# Mutating a minibinder against a HIT domain-containing protein

The target was a HIT domain-containing protein from the Terrabacteria group.

Target sequence: MSPTIPERIEAARAGANPTVVCRMPSGWVVLCDMQFLSGYCILLSDPPVPSLNDLSRSLRAEYLCDMAIVGDALMEVTGAYRINYAIAGNTDPYLHAHIVPRYLSEPEALRKGLPWSHPKEEMDTILFDAERDRPLMEKLREAIQKRL

Starting binder: MAEEVRAALEDPDSADKQPVVVVARIYLLLKHPGGELTPEDRREVAALKAVTAEADPEVARLRVKRLIRDYAEEHGLSREEVKQRVLEALERSS

This is the structural model for those sequences.
């Protein structure tokens, strides 16, 4: 069973979440459990709140700006031509943003769709791997940190 | 208070800062240098204090850096000029 957002945050605070890239003012940047699009990040709001709309105006601006900074860093360190951003929370109802790099190497039929239009088999099997993903995570951490 | 704000501006990476008070004070000095707070500003400061109080001191340092950077970009200033404005406003409010 996958950890909940609060459980992931507690692990990040304890230094025990292997997917953590770095801390930003608004929360934790992590790699998503799924890596069918390499570099797929999530920004976990810390402290956890139910939604973007539960943040005060200033903290909401901070969170949205942090999302964009992660996107800028991803553009720098990957070959992505575009970043997709999505905030939902229907399944795990705590604020988290999907920050998803898109690549020209994706099949043409899929490039115009949402990231989750990729085959379910890819999403279920191309997962985070701490050894494989470490070099990307190190580059991404450095790219984010210089923008802080 | 003034010494803590000055220390945070000169070395935002230092671990010895008073994070909640420093972040809130810098926010106020940048937003309202010497002026009266609106009810909205009071709510925003309270929210900022609450989340900073629960966070590792490193997060407060990151917030200070972000506040300085954002103000500098918005006003076409260097970060050093913004730090100087905060220090000047702090001295006027002392």

All structures and binding outcomes described here were predicted computationally, not measured.

Round 1. With binder alanine 47 to arginine and valine 59 to alanine, predicted binding went down sharply, and no reliable complex emerged. Ala47 had only grazed target Ser56 and Leu59, while Val59 had rested against target Arg23 and Pro25. Arginine may have crowded the first spot, or alanine underfilled the second. The starting design remained the reference.

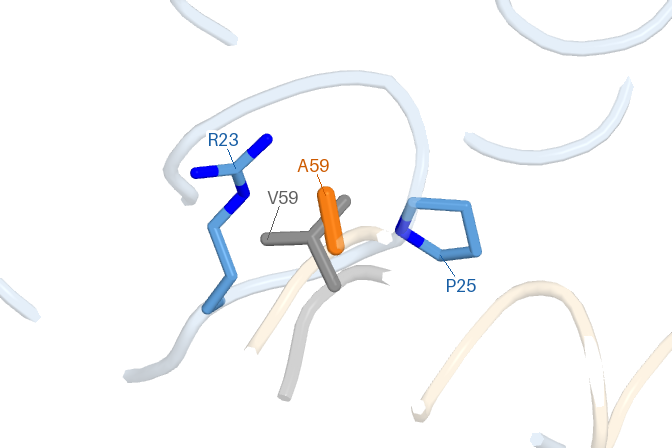
Valine 59 to alanine near target Arg23 and Pro25, with the old side chain gray, the new one orange and target residues blue. Each close-up shows one of several predicted models, with close polar atoms joined by dashes; the text counts only contacts that most of the models share.

Round 2. Valine 59 to aspartate and arginine 66 to tyrosine were assessed together. The verdict was a large predicted loss, with no dependable placement on the target. Aspartate put a charge where valine had met target Pro25, and tyrosine could not reproduce Arg66's salt bridge to target Asp66. Either could have been costly.

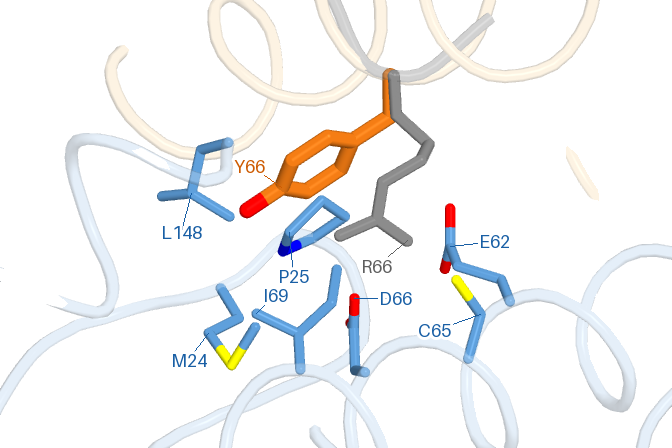
Arginine 66 to tyrosine, overlaid on the earlier pose, near target Pro25, Glu62 and Asp66.

Round 3. In the variant with glutamate 44 to tyrosine and valine 59 to alanine, predicted recognition was far poorer than in the reference. Glu44 had hydrogen-bonded to target Ser56 and Ser58 and to the backbone of Arg57 and Ser58. A carboxylate suits such a cluster of donors, and a bulky ring probably did not, though the shortened Val59 shared suspicion. The binding mode was left uncertain.

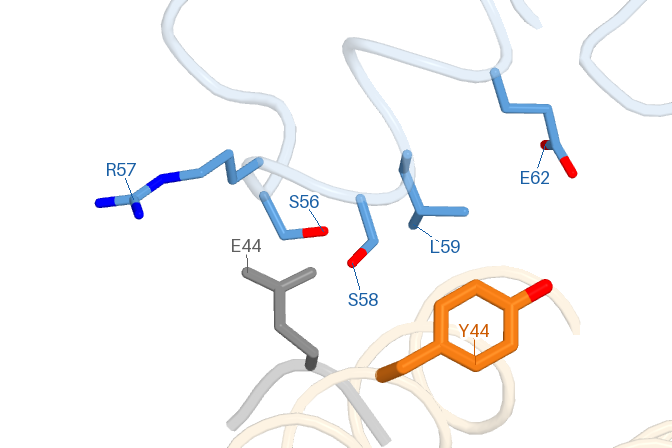
Glutamate 44 to tyrosine beside target Ser56, Arg57 and Ser58.

Round 4. Following arginine 66 to methionine and arginine 69 to methionine, the complex showed severely impaired predicted binding and no trustworthy arrangement. Methionine is long but uncharged. It could presumably replace neither Arg66's pairing with target Asp66 nor Arg69's hydrogen bonds to the backbone of target Arg147 and Leu148.

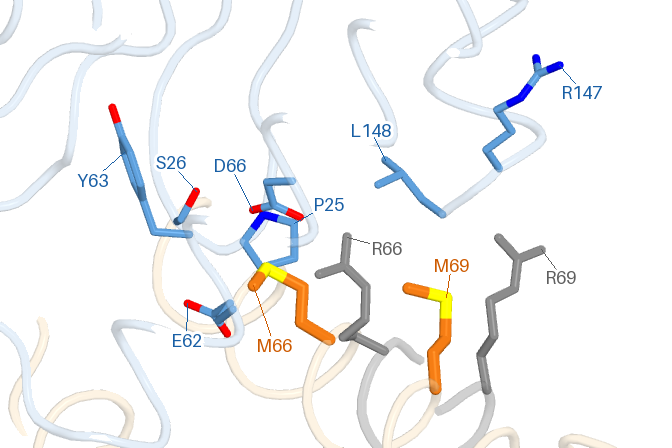
Arginines 66 and 69 to methionine, overlaid on the earlier pose, near target Asp66, Arg147 and Leu148.

Round 5. With glutamate 44 to glutamine and leucine 62 to arginine, predicted binding fell steeply, leaving the docking unresolved. Glutamine kept glutamate's shape but traded an acceptor oxygen for a donor, a likely mismatch for the target's backbone amides. Arginine brought charge to where Leu62 had lain against target Met24 and Pro25.

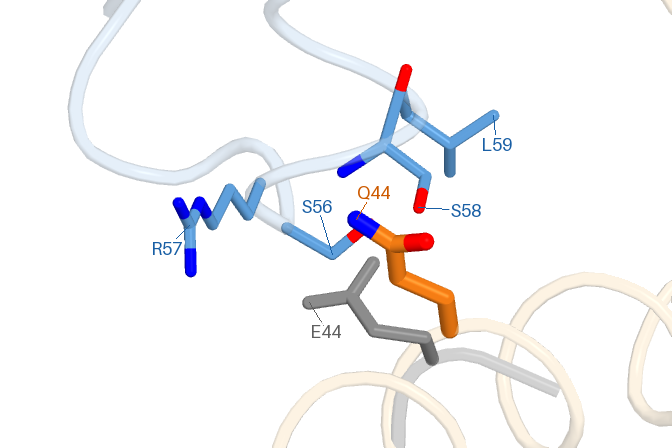
Glutamate 44 to glutamine, overlaid on the earlier pose, near target Ser56, Arg57 and Ser58.

Round 6. Next came valine 51 to alanine with alanine 53 to glutamate. The verdict was a large predicted gain. Ala51 still touched target Pro47 and Leu59, and Glu53, like the alanine before it, made no lasting contact. The unchanged binder Glu54, however, now formed a salt bridge with target Arg13 and leaned on Pro47, while binder Arg63 stopped packing against target Pro25. A smaller residue 51 may have let the binder's fourth helix settle closer, but neither mutation was tested alone. Both were carried forward in the new reference.

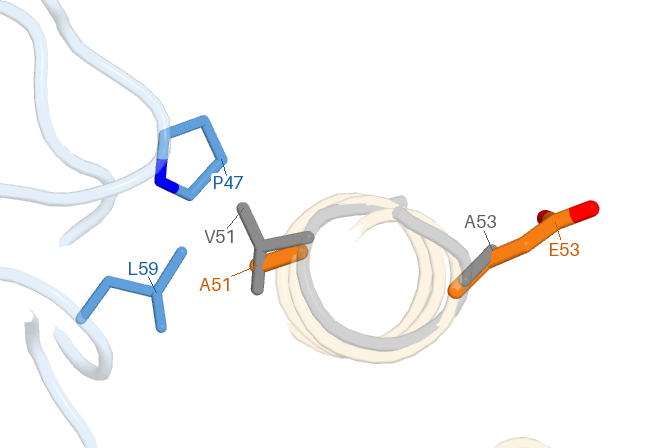
Valine 51 to alanine and alanine 53 to glutamate, with target Pro47 and Leu59.

Round 7. In the variant with alanine 51 to glutamine and arginine 63 to isoleucine, predicted recognition was much poorer than in the reference, with no convincing complex. Glutamine was perhaps too long and polar for the spot by target Pro47 and Leu59. Isoleucine could supply neither Arg63's salt bridge to target Glu62 nor its hydrogen bond to the target's Pro25 backbone.

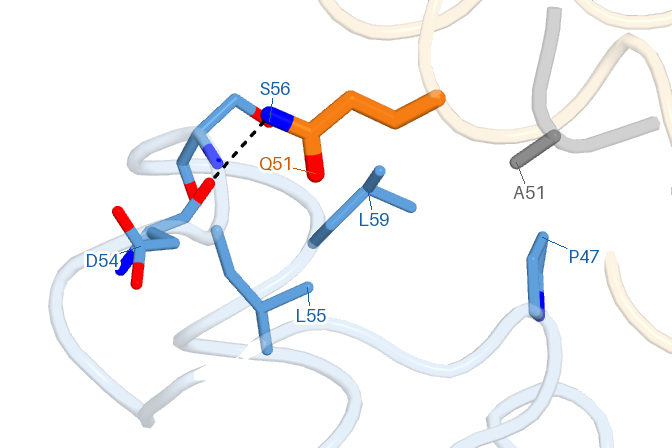
Alanine 51 to glutamine near target Pro47 and Leu59.

Round 8. Following valine 5 to isoleucine and valine 21 to proline, predicted binding was heavily impaired. Neither position engaged the target before or after. Yet binder Glu40 lost its salt bridge to target Arg57 and binder Glu44 let go of target Ser56, while binder Arg69 gained contacts with target Lys146 and Arg147. Proline may have distorted the binder's third helix and shifted the interface indirectly.

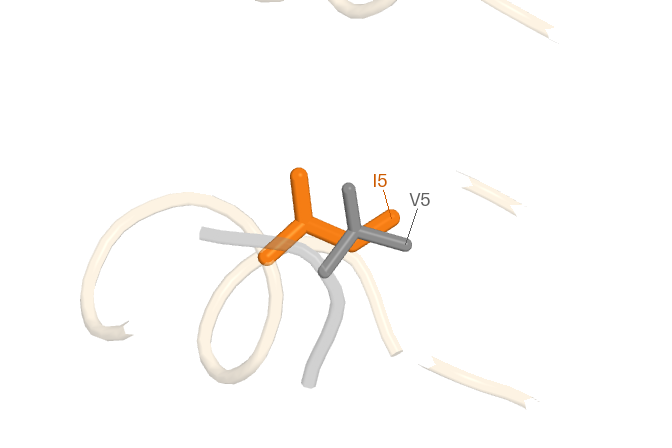
Valine 5 to isoleucine, with the old binder overlaid on the new pose and no target residue close enough to draw.

Round 9. With glutamate 40 to aspartate and alanine 47 to proline, predicted binding dropped a long way. Asp40, apparently too short, lost the salt bridge to target Arg57. Pro47 in the binder pressed against target Ser56 but may have strained its own helix, as binder Glu44 stopped packing against Ser56 and binder Glu54 left target Arg13 and Pro47. Binder Arg69 again gained contacts with target Lys146 and Arg147, evidently without compensating.

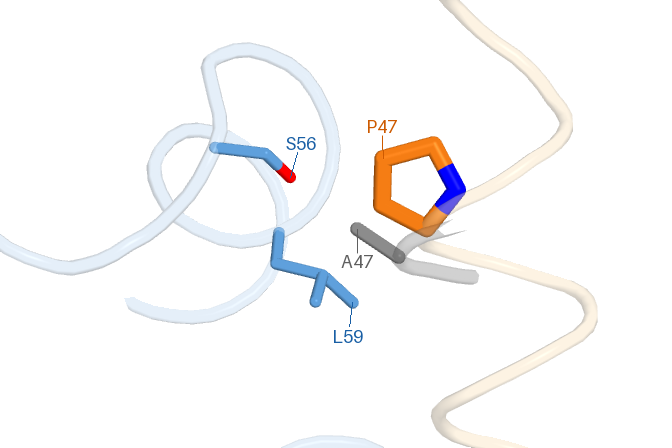
Alanine 47 to proline beside target Ser56 and Leu59.

Round 10. Glutamate 40 to valine was paired with lysine 65 to leucine. The verdict was a heavy predicted loss, and the binder could not be placed reliably. Lys65 had only brushed target Leu148, so the forfeited salt bridge between Glu40 and target Arg57 seemed the likelier cause.

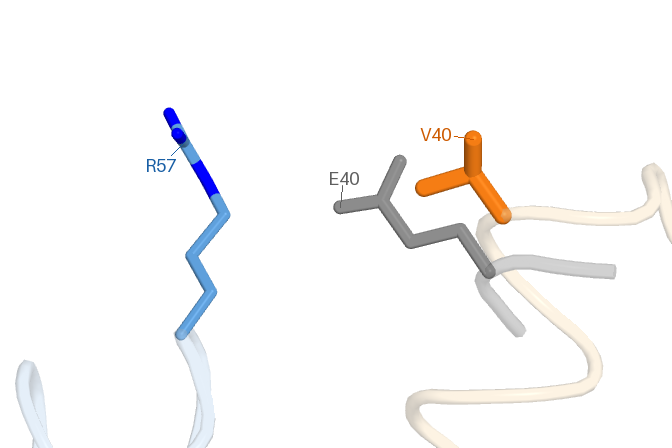
Glutamate 40 to valine near target Arg57.

Round 11. In the variant with glutamate 44 to threonine and arginine 69 to valine, predicted recognition was far below that of the reference, and the geometry was uncertain. Threonine probably lacked the reach and charge for target Ser56, Arg57 and Ser58. Valine's side chain could not hydrogen-bond to the target's Arg147 backbone as Arg69 had.

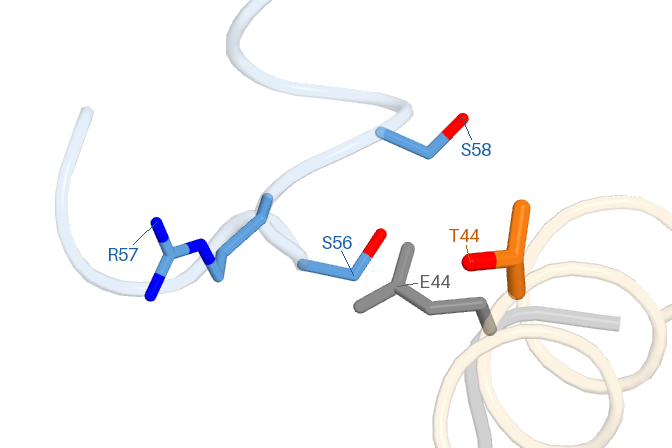
Glutamate 44 to threonine beside target Ser56, Arg57 and Ser58.

Round 12. Following aspartate 16 to glutamate and aspartate 70 to serine, the complex showed improved predicted binding. Neither position held a persistent target contact in either form. The only new feature, binder Glu54 lying near the like-charged target Asp46, would ordinarily be unfavorable, so the contacts did not explain the gain. This variant became the reference, keeping both mutations.

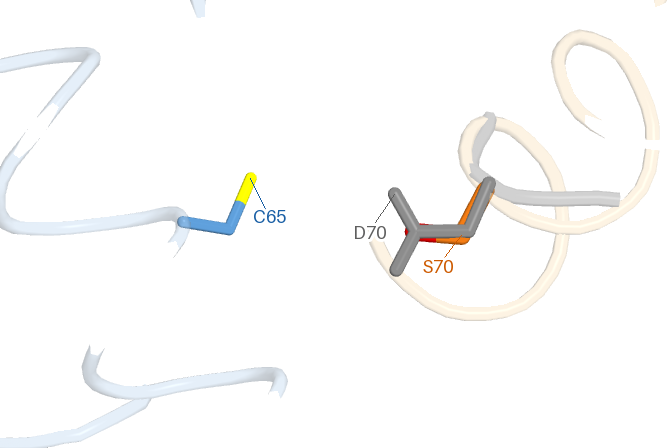
Aspartate 70 to serine near target Cys65.

Round 13. With leucine 9 to alanine and proline 57 to valine, predicted binding went down substantially. Both positions stayed out of regular contact with the target, but binder Glu54 lost its salt bridge to target Arg13 and moved away from Asp46. Replacing Pro57, early in the binder's fifth helix, may have displaced nearby Glu54, or losing Leu9 may have loosened the fold.

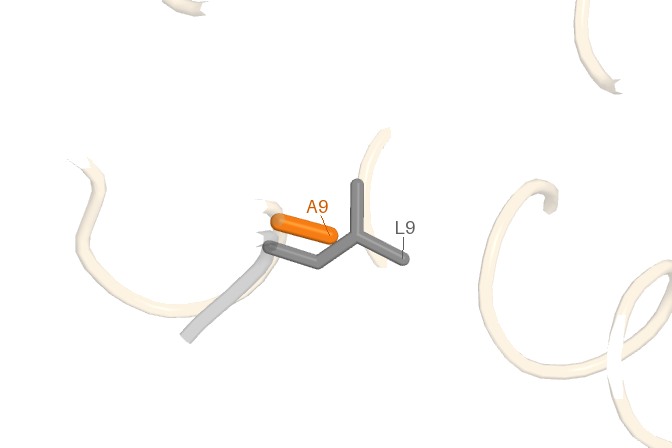
Leucine 9 to alanine, with no target residue close enough to draw.

Round 14. Alanine 15 to leucine was combined with proline 57 to valine. The verdict was a large predicted loss, without a credible complex. Neither original residue had gripped the target, so contacts offered no explanation. The recurrence of Val57 suggested, without proving, that the proline mattered to the binder's shape.

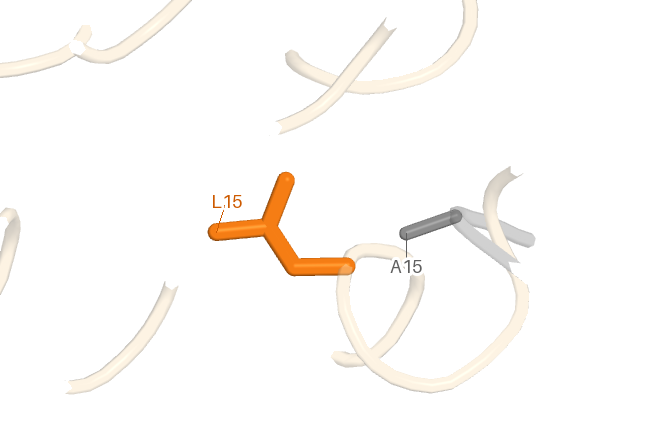
Alanine 15 to leucine, overlaid on the earlier pose, with no target residue close enough to draw.

Round 15. In the variant with glutamate 54 to tryptophan and arginine 63 to tyrosine, predicted recognition was much weaker than in the reference, and no pose could be trusted. Aromatic rings replaced the charges that had paired with target Arg13 and Glu62, respectively. Any relief of repulsion from target Asp46 was apparently outweighed.

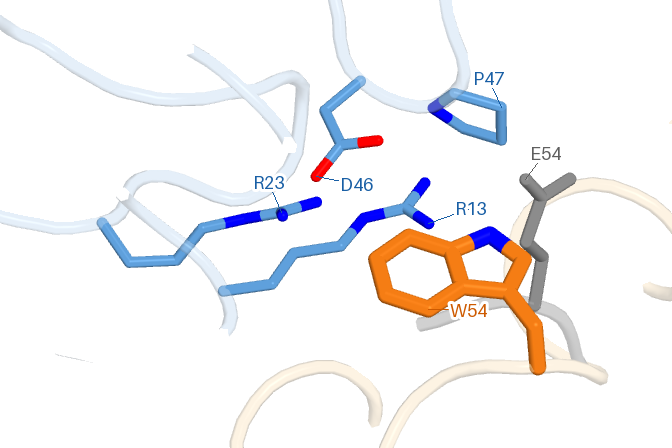
Glutamate 54 to tryptophan near target Arg13, Asp46 and Pro47.

Round 16. Following methionine 1 to leucine and serine 93 to glutamine, predicted binding was essentially unchanged. Both residues sat at the ends of the binder and formed no stable target contact before or after, which probably explained the tolerance. The reference stayed as it was.

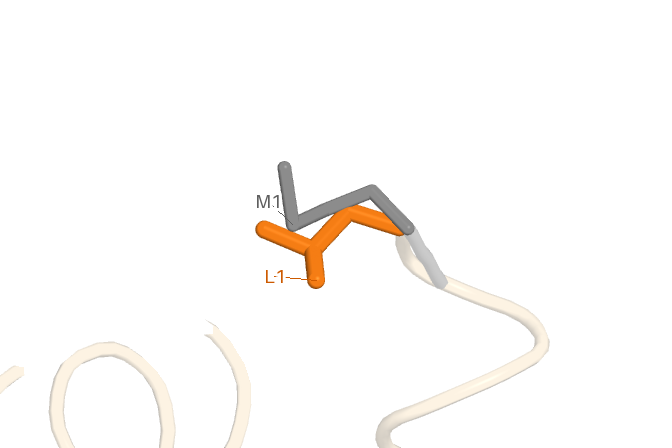
Methionine 1 to leucine, with no target residue close enough to draw.

Round 17. With leucine 62 to asparagine and arginine 66 to glutamine, predicted binding fell drastically, and no well-defined complex remained. Leu62 had covered target Arg23, Met24 and Pro25, a surface that a small polar amide likely suited poorly. Arg66 had lain against target Pro25 and Cys65 and paired with Asp66, and glutamine lacked the charge for that pairing.

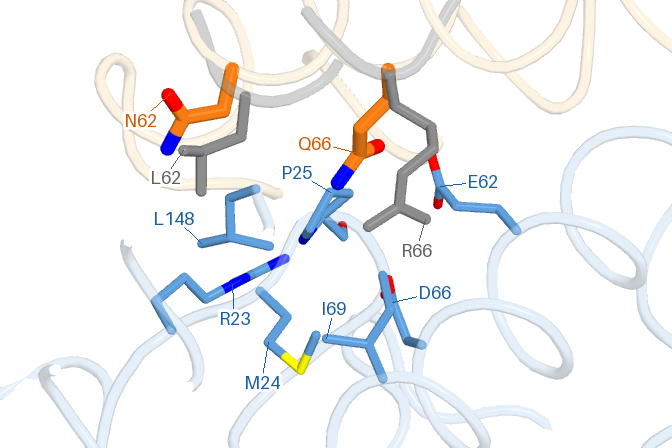
Leucine 62 to asparagine and arginine 66 to glutamine, overlaid on the earlier pose, near target Met24, Pro25 and Asp66.

The best design came from round 12, with a confidently modelled interface and far better predicted binding than the start. It carried aspartate 16 to glutamate, valine 51 to alanine, alanine 53 to glutamate and aspartate 70 to serine.

Final binder: MAEEVRAALEDPDSAEKQPVVVVARIYLLLKHPGGELTPEDRREVAALKAATEEADPEVARLRVKRLIRSYAEEHGLSREEVKQRVLEALERSS

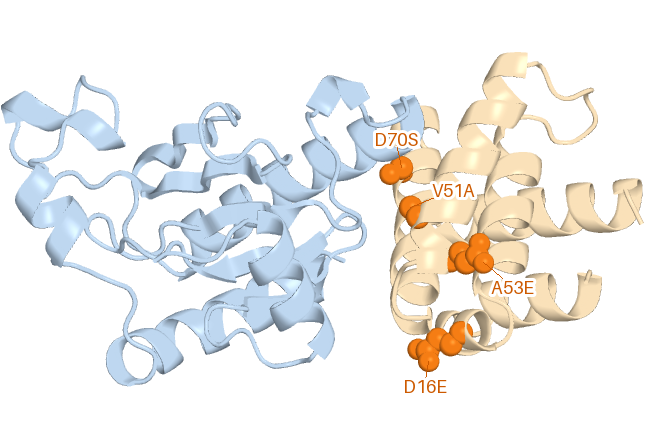
The final complex, with the target pale blue, the binder pale orange and side chains that differ from the start as orange spheres.

Because mutations came in pairs, each positional preference was an inference. On the binder's fourth helix, the predictions favored glutamates: Glu40 for target Arg57, Glu44 for target Ser56 through Ser58, and Glu54 for target Arg13. They also favored a small, nonpolar Ala51 against target Pro47 and Leu59. On the fifth helix, they favored hydrophobic Val59 and Leu62 over the target's Arg23 to Pro25 stretch, with Arg63 and Arg66 facing target Glu62 and Asp66, and Arg69 reaching the target's Arg147 backbone. They argued against shortening or neutralizing these charged residues, putting polar groups on the hydrophobic patches, introducing prolines into helices or replacing the binder's Pro57.